The target is an anti-sigma factor antagonist from Streptomyces.

Target sequence: MTTHEGVPVVRLHGDLDEENVHDLDRLLAAAAAEGSTRTVVDLSRAHFVDSSVLHALLDAHAAHERAGAVLVLAGPLHVPVRRLFEVTGTAPAFRMADSLEAAITW

Starting nanobody, numbered sequentially along the chain: EVQLVESGGGVVQPGGSLRLSCAASGFTSSDTIDYWYRQAAGIERELIATILWFGWTNYVDSVKGRFTISRDNSENTMYLQMNSLRAEDTGLYYCARIAMDNVDVIYWGQGTLVTVSS

A model of the two together, with the target as the first chain:
Amino acid sequence: MTTHEGVPVVRLHGDLDEENVHDLDRLLAAAAAEGSTRTVVDLSRAHFVDSSVLHALLDAHAAHERAGAVLVLAGPLHVPVRRLFEVTGTAPAFRMADSLEAAITW
Amino acid sequence: EVQLVESGGGVVQPGGSLRLSCAASGFTSSDTIDYWYRQAAGIERELIATILWFGWTNYVDSVKGRFTISRDNSENTMYLQMNSLRAEDTGLYYCARIAMDNVDVIYWGQGTLVTVSS
């Protein structure tokens, strides 16, 4: 996790599955706890997202909403990742930006 | 063999309630996206509710607050509780499922008829 202009950024790479979920949960909880109004999850380098990671992202979205903060997913998304959000019907639940820069300035 | 079977449709007065069930069998993965669709005569099939295997739900505005989708993973069954029914809810109700191990295939039930009339 890095910080860009005071905004926590969690950048994800490669194939994301349940082996990554506990670490992802910790990073997203820490970002929410910092009192930032916005957290960015950069998915532009993620090639695959499985069911457990999707669950973690939805939980983090809800946790940010409860804290009065915003979670933004940054693309551009690789086709398999975009397909996952479309098929599950979860794309409208998230705040999605076309780039890291757009997500940071959300 | 993969199968979805709806039940619970019937005739009900406006303001009444019905509970639809959809029994699933033959699926090898528990990570599924479950749906209810409905189709009125002469209209395309409409998605009305979605539930994921961990309980996340979404509804179209026209049924929000009146319909509740749920699932019982131990019985591999999903449900649609329909309250405050209106005449425009009349139609054929389908359950559908996508399994996460092959998101390109959607499975459909045969449909159960709901008629809301005085």

All structures and effects on binding come from a prediction model, so they are presumably sensible estimates rather than measurements.

The first step puts isoleucine in place of Met100 and threonine in place of Val103 in the binder's CDR3, and predicted binding is essentially unchanged. Isoleucine covers target Ser51 and Leu84 as methionine did, while Thr103 stays against target Val87 and adds a backbone hydrogen bond to Arg83. Binder Leu52 also meets target Thr88, but these additions bring no clear benefit, and the starting sequence remains the working design.

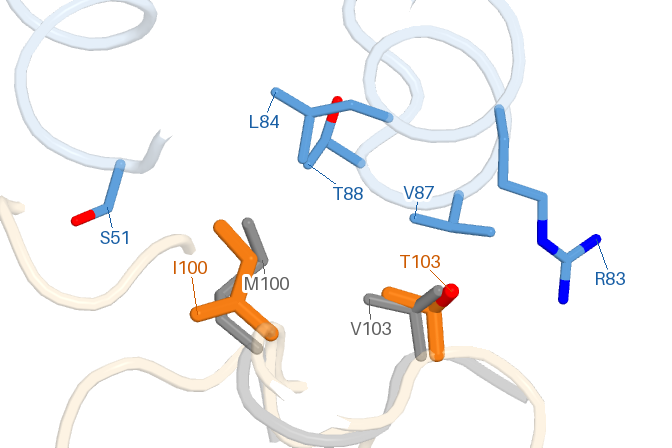
Isoleucine in place of Met100 and threonine in place of Val103, with old side chains gray, new ones orange, and target Ser51, Arg83, Leu84, Val87 and Thr88 blue. Only one of the repeated predictions is pictured each time, with dashes for its possible hydrogen bonds; some don't hold up in repeat predictions, and the text doesn't count them.

Isoleucine in place of Val103, with glutamate in place of Asp104, is predicted to strengthen binding. The larger Ile103 reaches target Arg83 as well as Val87, and Glu104 preserves the salt bridge to Arg83, although binder Trp56 loses target Gly89. The longer CDR3 side chains may fit around the arginine better, but their contributions cannot be separated. Both enter the working design.

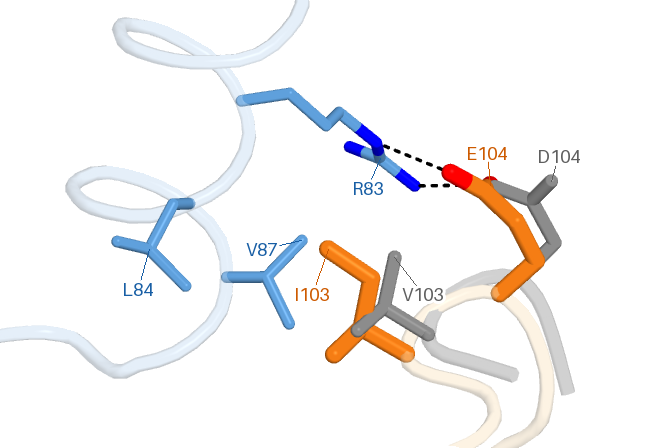
Isoleucine in place of Val103 and glutamate in place of Asp104, beside target Arg83, Leu84 and Val87.

With leucine in place of Tyr35 in CDR1 and valine in place of Thr50 in CDR2, the modelled interface is about as good as before. Leucine cannot form the tyrosine's hydrogen bond to the backbone of target Val87, and Val50, like the threonine, only grazes the target around Thr88. A new contact between binder Ile103 and target Leu84 may offset the lost bond. Neither replacement is kept.

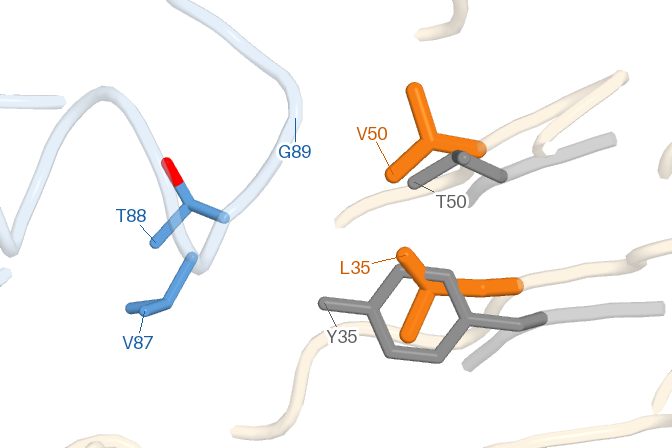
Leucine in place of Tyr35 and valine in place of Thr50, near target Val87, Thr88 and Gly89.

Tyrosine in place of Trp53 in CDR2 gives a large predicted gain. Either ring lies against target Ser51, so the differences appear elsewhere: binder Leu52, Phe54 and Trp56 pick up target Thr88, Leu54 and Gly89, respectively, while binder Ile98 loses target Val87. The smaller ring plausibly lets its neighbours in the loop settle more closely onto the target. Tyr53 is carried forward.

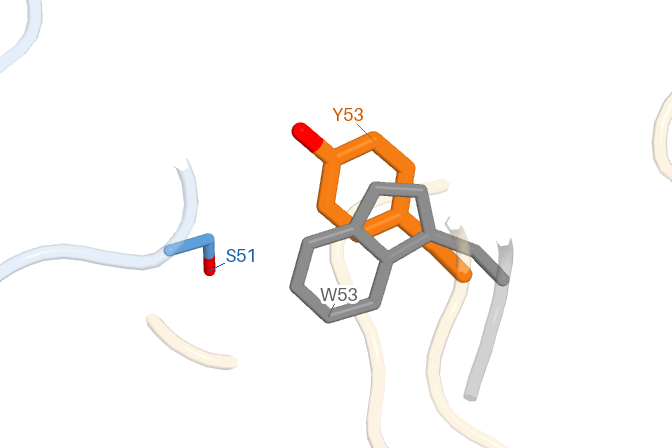
Tyrosine in place of Trp53, next to target Ser51.

A variant with leucine in place of Phe54 in CDR2 and arginine in place of Glu104 in CDR3 is a far poorer predicted binder. The phenylalanine spanned target Leu54, His55 and Leu58, whereas the leucine meets Leu58 and Ala62 in a shifted pose. Arg104 forfeits the salt bridge to target Arg83, which probably repels it, and merely brushes Phe48. Either change could be responsible, and both are dropped.

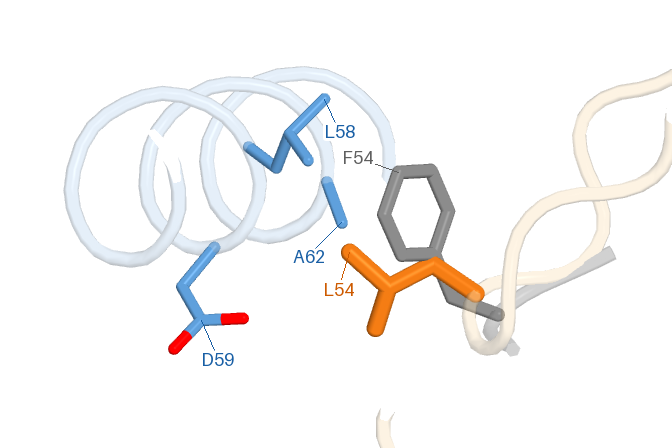
Leucine in place of binder Phe54 near target Leu58, Asp59 and Ala62, with the old binder laid onto the new pose.

Glutamate in place of Asp101 and lysine in place of Ile106, both in CDR3, are together predicted to strengthen binding. Neither position touches the target consistently before or after, so the contacts do not explain the result. The working design takes up both replacements.

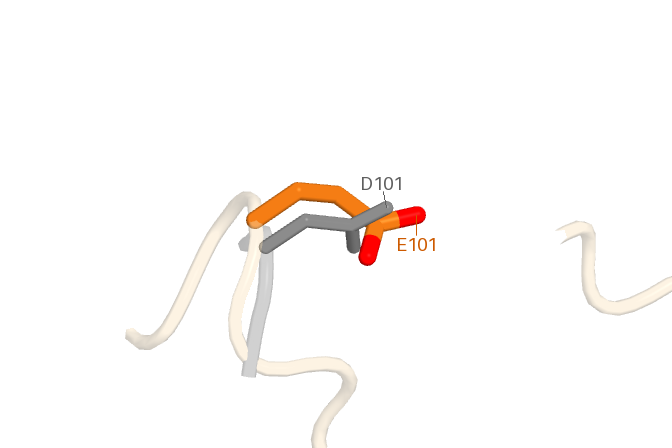
Glutamate in place of Asp101, with no target residue close enough to be drawn.

Threonine in place of Asp31 in CDR1, with histidine in place of Trp56 in CDR2, produces a predicted loss. Position 31 exchanges a hydrogen bond to target Ser51 for contact with His55. The tryptophan lay across target Leu58, Gly89 and Thr90, but histidine sits by Pro92 and Ala93 in a different binding pose. The broad indole ring may help to fix the binder's orientation. The pair is not adopted.

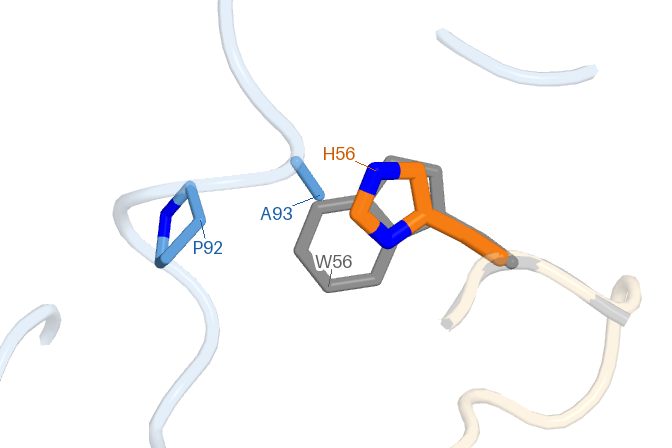
Histidine in place of Trp56 near target Pro92 and Ala93, with the old binder superimposed on the new pose.

With leucine in place of Ile33 in CDR1 and glutamine in place of Trp56, the modelled interface deteriorates sharply. Ile33 rested on target Val87 and Thr88, while leucine only skims Leu58, Thr88 and Thr90. The polar Gln56 leaves the tryptophan's site and hydrogen-bonds to target His61 as the binder again reorients. That bond apparently cannot make up for the lost packing, and the working design stands.

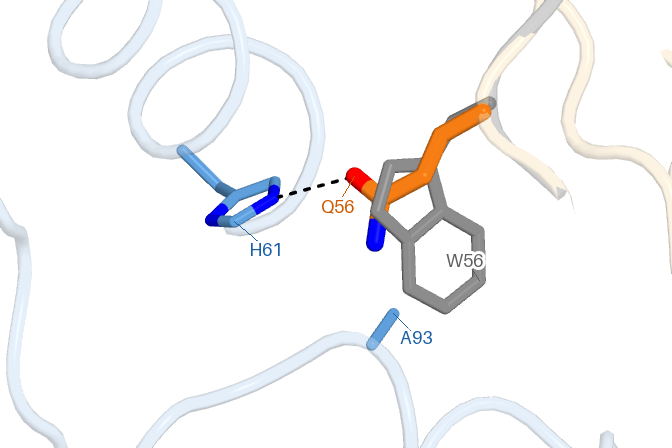
Glutamine in place of Trp56 near target His61 and Ala93, with the old binder laid onto the new pose.

Glycine in place of Ile33 leaves predicted binding about the same. The isoleucine's packing against target Val87 and Thr88 disappears, and binder Asp31, Leu52 and Phe54 lose their links to target Ser51, Thr88 and Leu54, respectively. In apparent compensation, binder Tyr35 lies against target Thr88 and hydrogen-bonds to its backbone, and binder Tyr53 bonds to target Ser51. The side chain of Ile33 thus seems dispensable, though it stays in the working design.

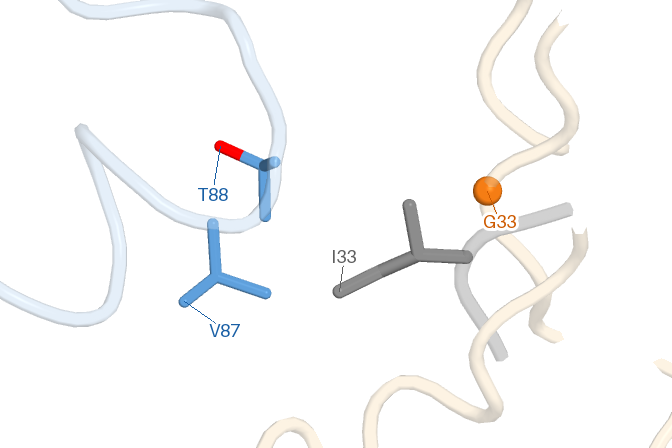
Glycine in place of Ile33, beside target Val87 and Thr88.

Tryptophan in place of Tyr53 and aspartate in place of Glu104, both returns to the starting residue, are predicted to weaken binding greatly. Asp104 still pairs with target Arg83. Trp53 touches target Ser51, whereas the working design's tyrosine has no stable contact, but binder Leu52 and Phe54 lose target Thr88 and Leu54. Those contacts first entered the working design with Tyr53, which suggests that the bulkier ring hinders its neighbours, although aspartate may also contribute. Neither reversal is kept.

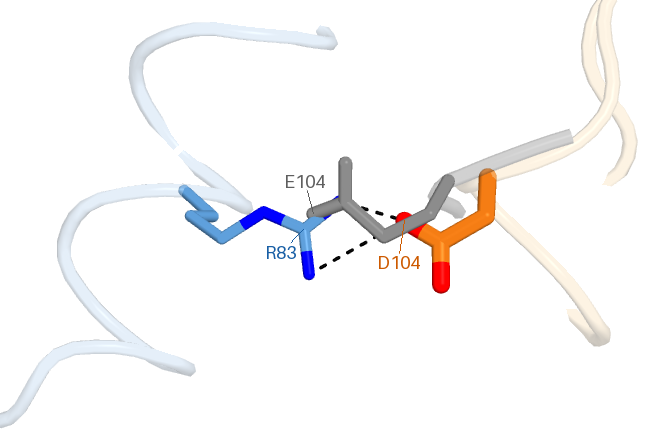
Aspartate in place of Glu104, next to target Arg83.

With tryptophan in place of Ile103, the nanobody is predicted to bind more weakly. The new ring retains target Arg83 and Val87 and adds Leu84. However, binder Met100 loses target Ser51 and Leu84, and the salt bridge from binder Glu104 to target Arg83 breaks. Tryptophan appears to crowd out other CDR3 contacts, and Ile103 is retained.

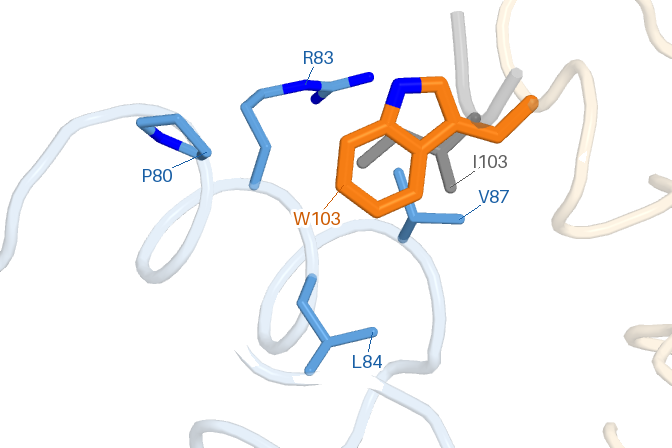
Tryptophan in place of Ile103, among target Pro80, Arg83, Leu84 and Val87.

Histidine in place of Asn58 in CDR2, with glutamine in place of Met100, makes a poorer predicted binder. Position 58 gives up only a glancing contact with target Gly89. Gln100 lies against target Asp50 instead of Ser51 and Leu84, and binder Phe54 loses target Leu54. A polar amide probably suits the Leu84 surface less well than methionine does, though this step does not isolate that effect. Both replacements are set aside.

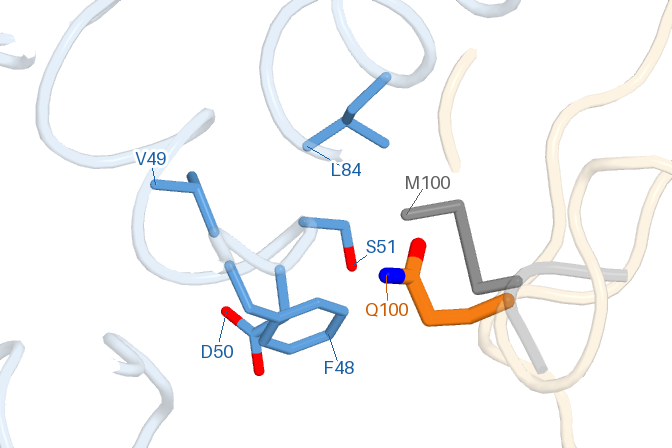
Glutamine in place of Met100, with target Phe48, Val49, Asp50, Ser51 and Leu84.

Combining valine in place of Ile33 with tyrosine in place of Phe54 brings a large predicted loss. Val33 keeps target Thr88 but not Val87. Tyr54 stays on target His55 while moving from Leu54 and Leu58 to Ser51 and Ser52, and binder Leu52 and Trp56 lose target Thr88 and Gly89. Since position 33 tolerates even glycine, the tyrosine is the likelier cause. The working design is unchanged.

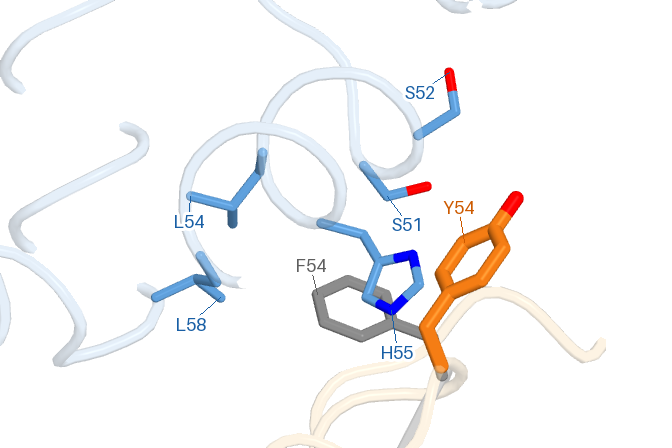
Tyrosine in place of binder Phe54, with target Ser51, Ser52, Leu54, His55 and Leu58.

Valine in place of Met100, together with aspartate in place of Glu104, is predicted to weaken binding. Valine still meets target Leu84 but no longer reaches Ser51, and aspartate maintains the salt bridge to target Arg83. Both side chains are shorter than those they replace, so reach may matter at either position. Neither is carried forward.

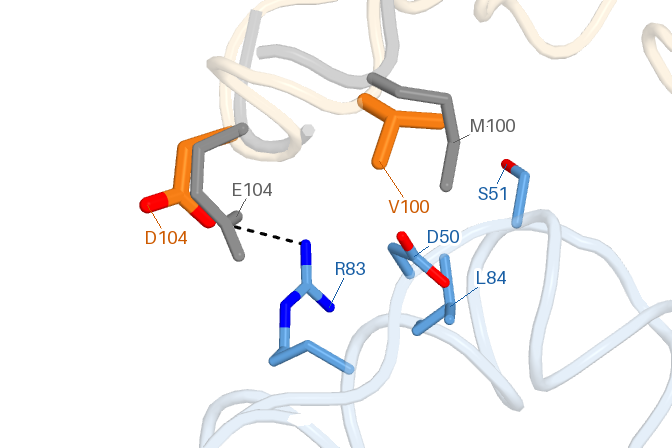
Valine in place of Met100 and aspartate in place of Glu104, near target Asp50, Ser51, Arg83 and Leu84.

When CDR2 carries tyrosine in place of both Thr50 and Trp56, the modelled interface deteriorates severely. Where threonine grazed target Thr88, Tyr50 lies against Gly89 and hydrogen-bonds to its backbone. Tyr56 leaves target Leu58, Gly89 and Thr90 for Ala93 and a bond to the Pro92 backbone. These new bonds belong to a different pose and seem a poor exchange for the tryptophan's packing. The variant is discarded.

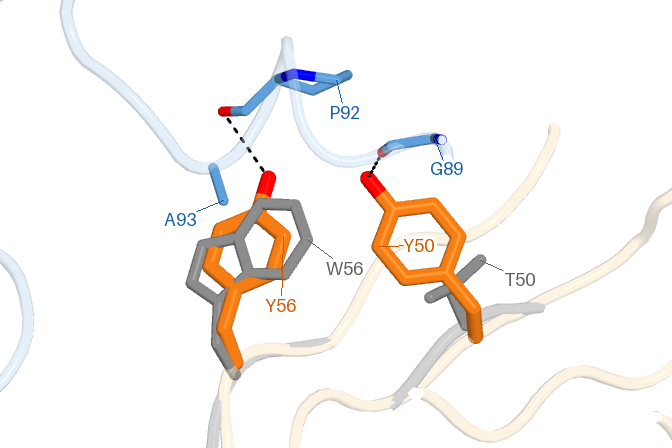
Tyrosine in place of Thr50 and of Trp56 near target Gly89, Pro92 and Ala93, with the old binder overlaid on the new pose.

Proline in place of Leu52 in CDR2 yields a far poorer predicted binder. Leucine rested against target Thr88, but the variant cannot be placed reliably on the target, so its contacts are unknown. Proline restricts the backbone and removes an amide hydrogen, which might distort the loop bearing binder Phe54 and Trp56. Leu52 stays.

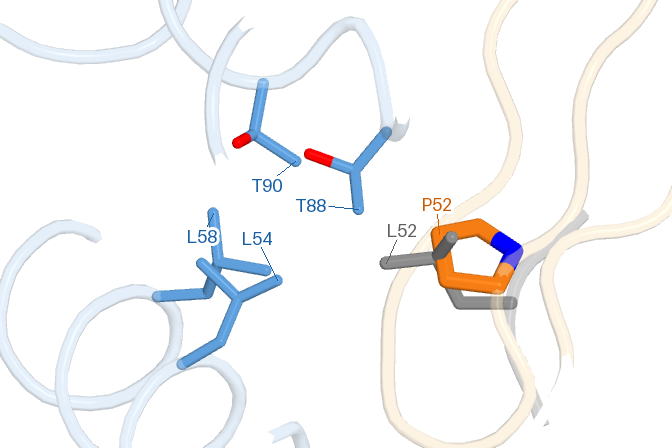
Proline in place of Leu52 near target Leu54, Leu58, Thr88 and Thr90, with the variant laid onto the earlier design's pose.

A variant with threonine in place of Asp31 and methionine in place of Trp56 is predicted to bind more weakly. Thr31 again trades the hydrogen bond to target Ser51 for contact with His55, and Met56 moves from the tryptophan's site to target His61 and Ala93 in another pose. A flexible hydrophobic chain may be no substitute for a flat ring, although the threonine could share the blame. Neither replacement is retained.

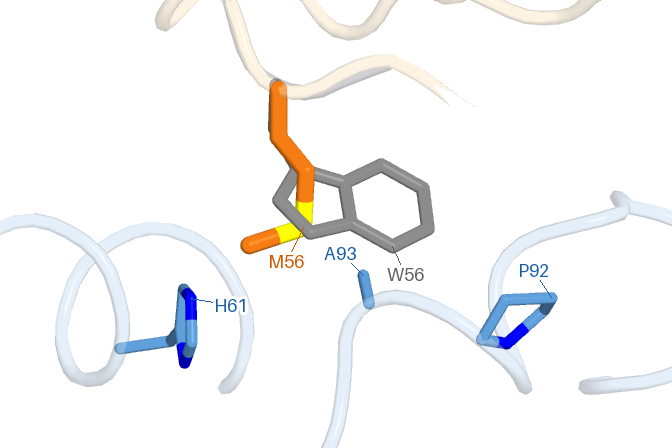
Methionine in place of Trp56 near target His61, Pro92 and Ala93, with the old binder superimposed on the new pose.

Tyrosine in place of Phe54, made on its own, is predicted to weaken binding greatly. The ring again leaves target Leu54 and Leu58 for Ser51 and Ser52, while keeping His55 and gaining a backbone hydrogen bond to it. The added hydroxyl alone is therefore enough for a large predicted loss, probably because it is ill suited to the nonpolar leucine surface. The working design keeps Phe54.

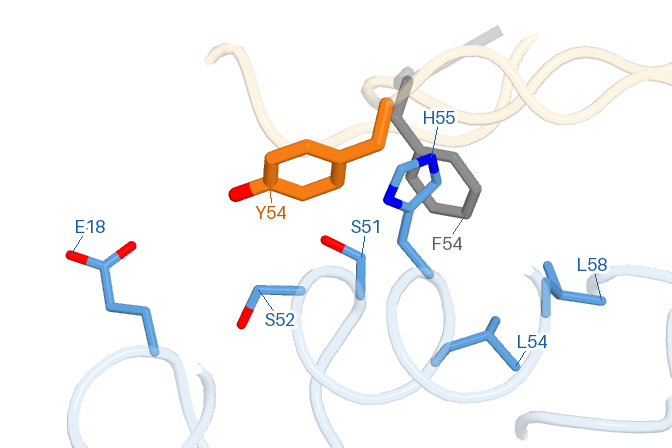
Tyrosine in place of binder Phe54, with target Glu18, Ser51, Ser52, Leu54, His55 and Leu58.

The best design overall carries the new residues Tyr53, Glu101, Ile103, Glu104 and Lys106. It is predicted to bind far more tightly than the starting nanobody, and its interface is modelled with confidence.

Final sequence: EVQLVESGGGVVQPGGSLRLSCAASGFTSSDTIDYWYRQAAGIERELIATILYFGWTNYVDSVKGRFTISRDNSENTMYLQMNSLRAEDTGLYYCARIAMENIEVKYWGQGTLVTVSS

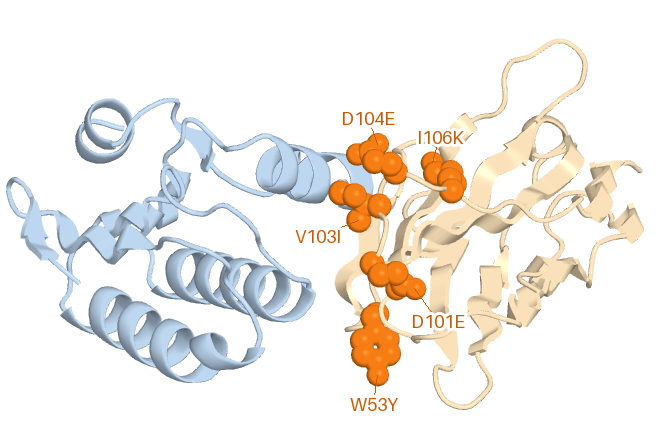
The whole final complex, with the target pale blue, the binder pale orange and side chains that differ from the start as orange spheres.

Against this target, the predictions favor a CDR2 that lays nonpolar side chains on the helical surface: Phe54 on target Leu54, His55 and Leu58, Trp56 on target Leu58, Gly89 and Thr90, and Leu52 on target Thr88. Between them, binder position 53 does much better with tyrosine than tryptophan, apparently by leaving its neighbours room. Tyrosine at 54 and proline at 52 are best avoided, as each alone causes a large predicted loss. Every variant lacking Trp56 changes pose and fares worse, although each also carries a second replacement.

In CDR3, the predictions favor a hydrophobic residue at 100 that spans target Ser51 and Leu84, such as methionine or possibly isoleucine. They also favor isoleucine rather than bulky tryptophan at 103, against target Arg83 and Val87, and glutamate at 104 to pair with Arg83. Paired replacements argue against glutamine or valine at 100 and arginine or aspartate at 104, while Glu101 with Lys106 helps for no evident reason. Binder Asp31 hydrogen-bonds to target Ser51, and binder Ile33, Tyr35 and Ile98 gather around target Val87, but the contacts at 33 and 35 can each be lost with little predicted effect. Throughout, the predictions reward preserving the fit of CDR2 and CDR3 more than adding hydrogen bonds or bulk.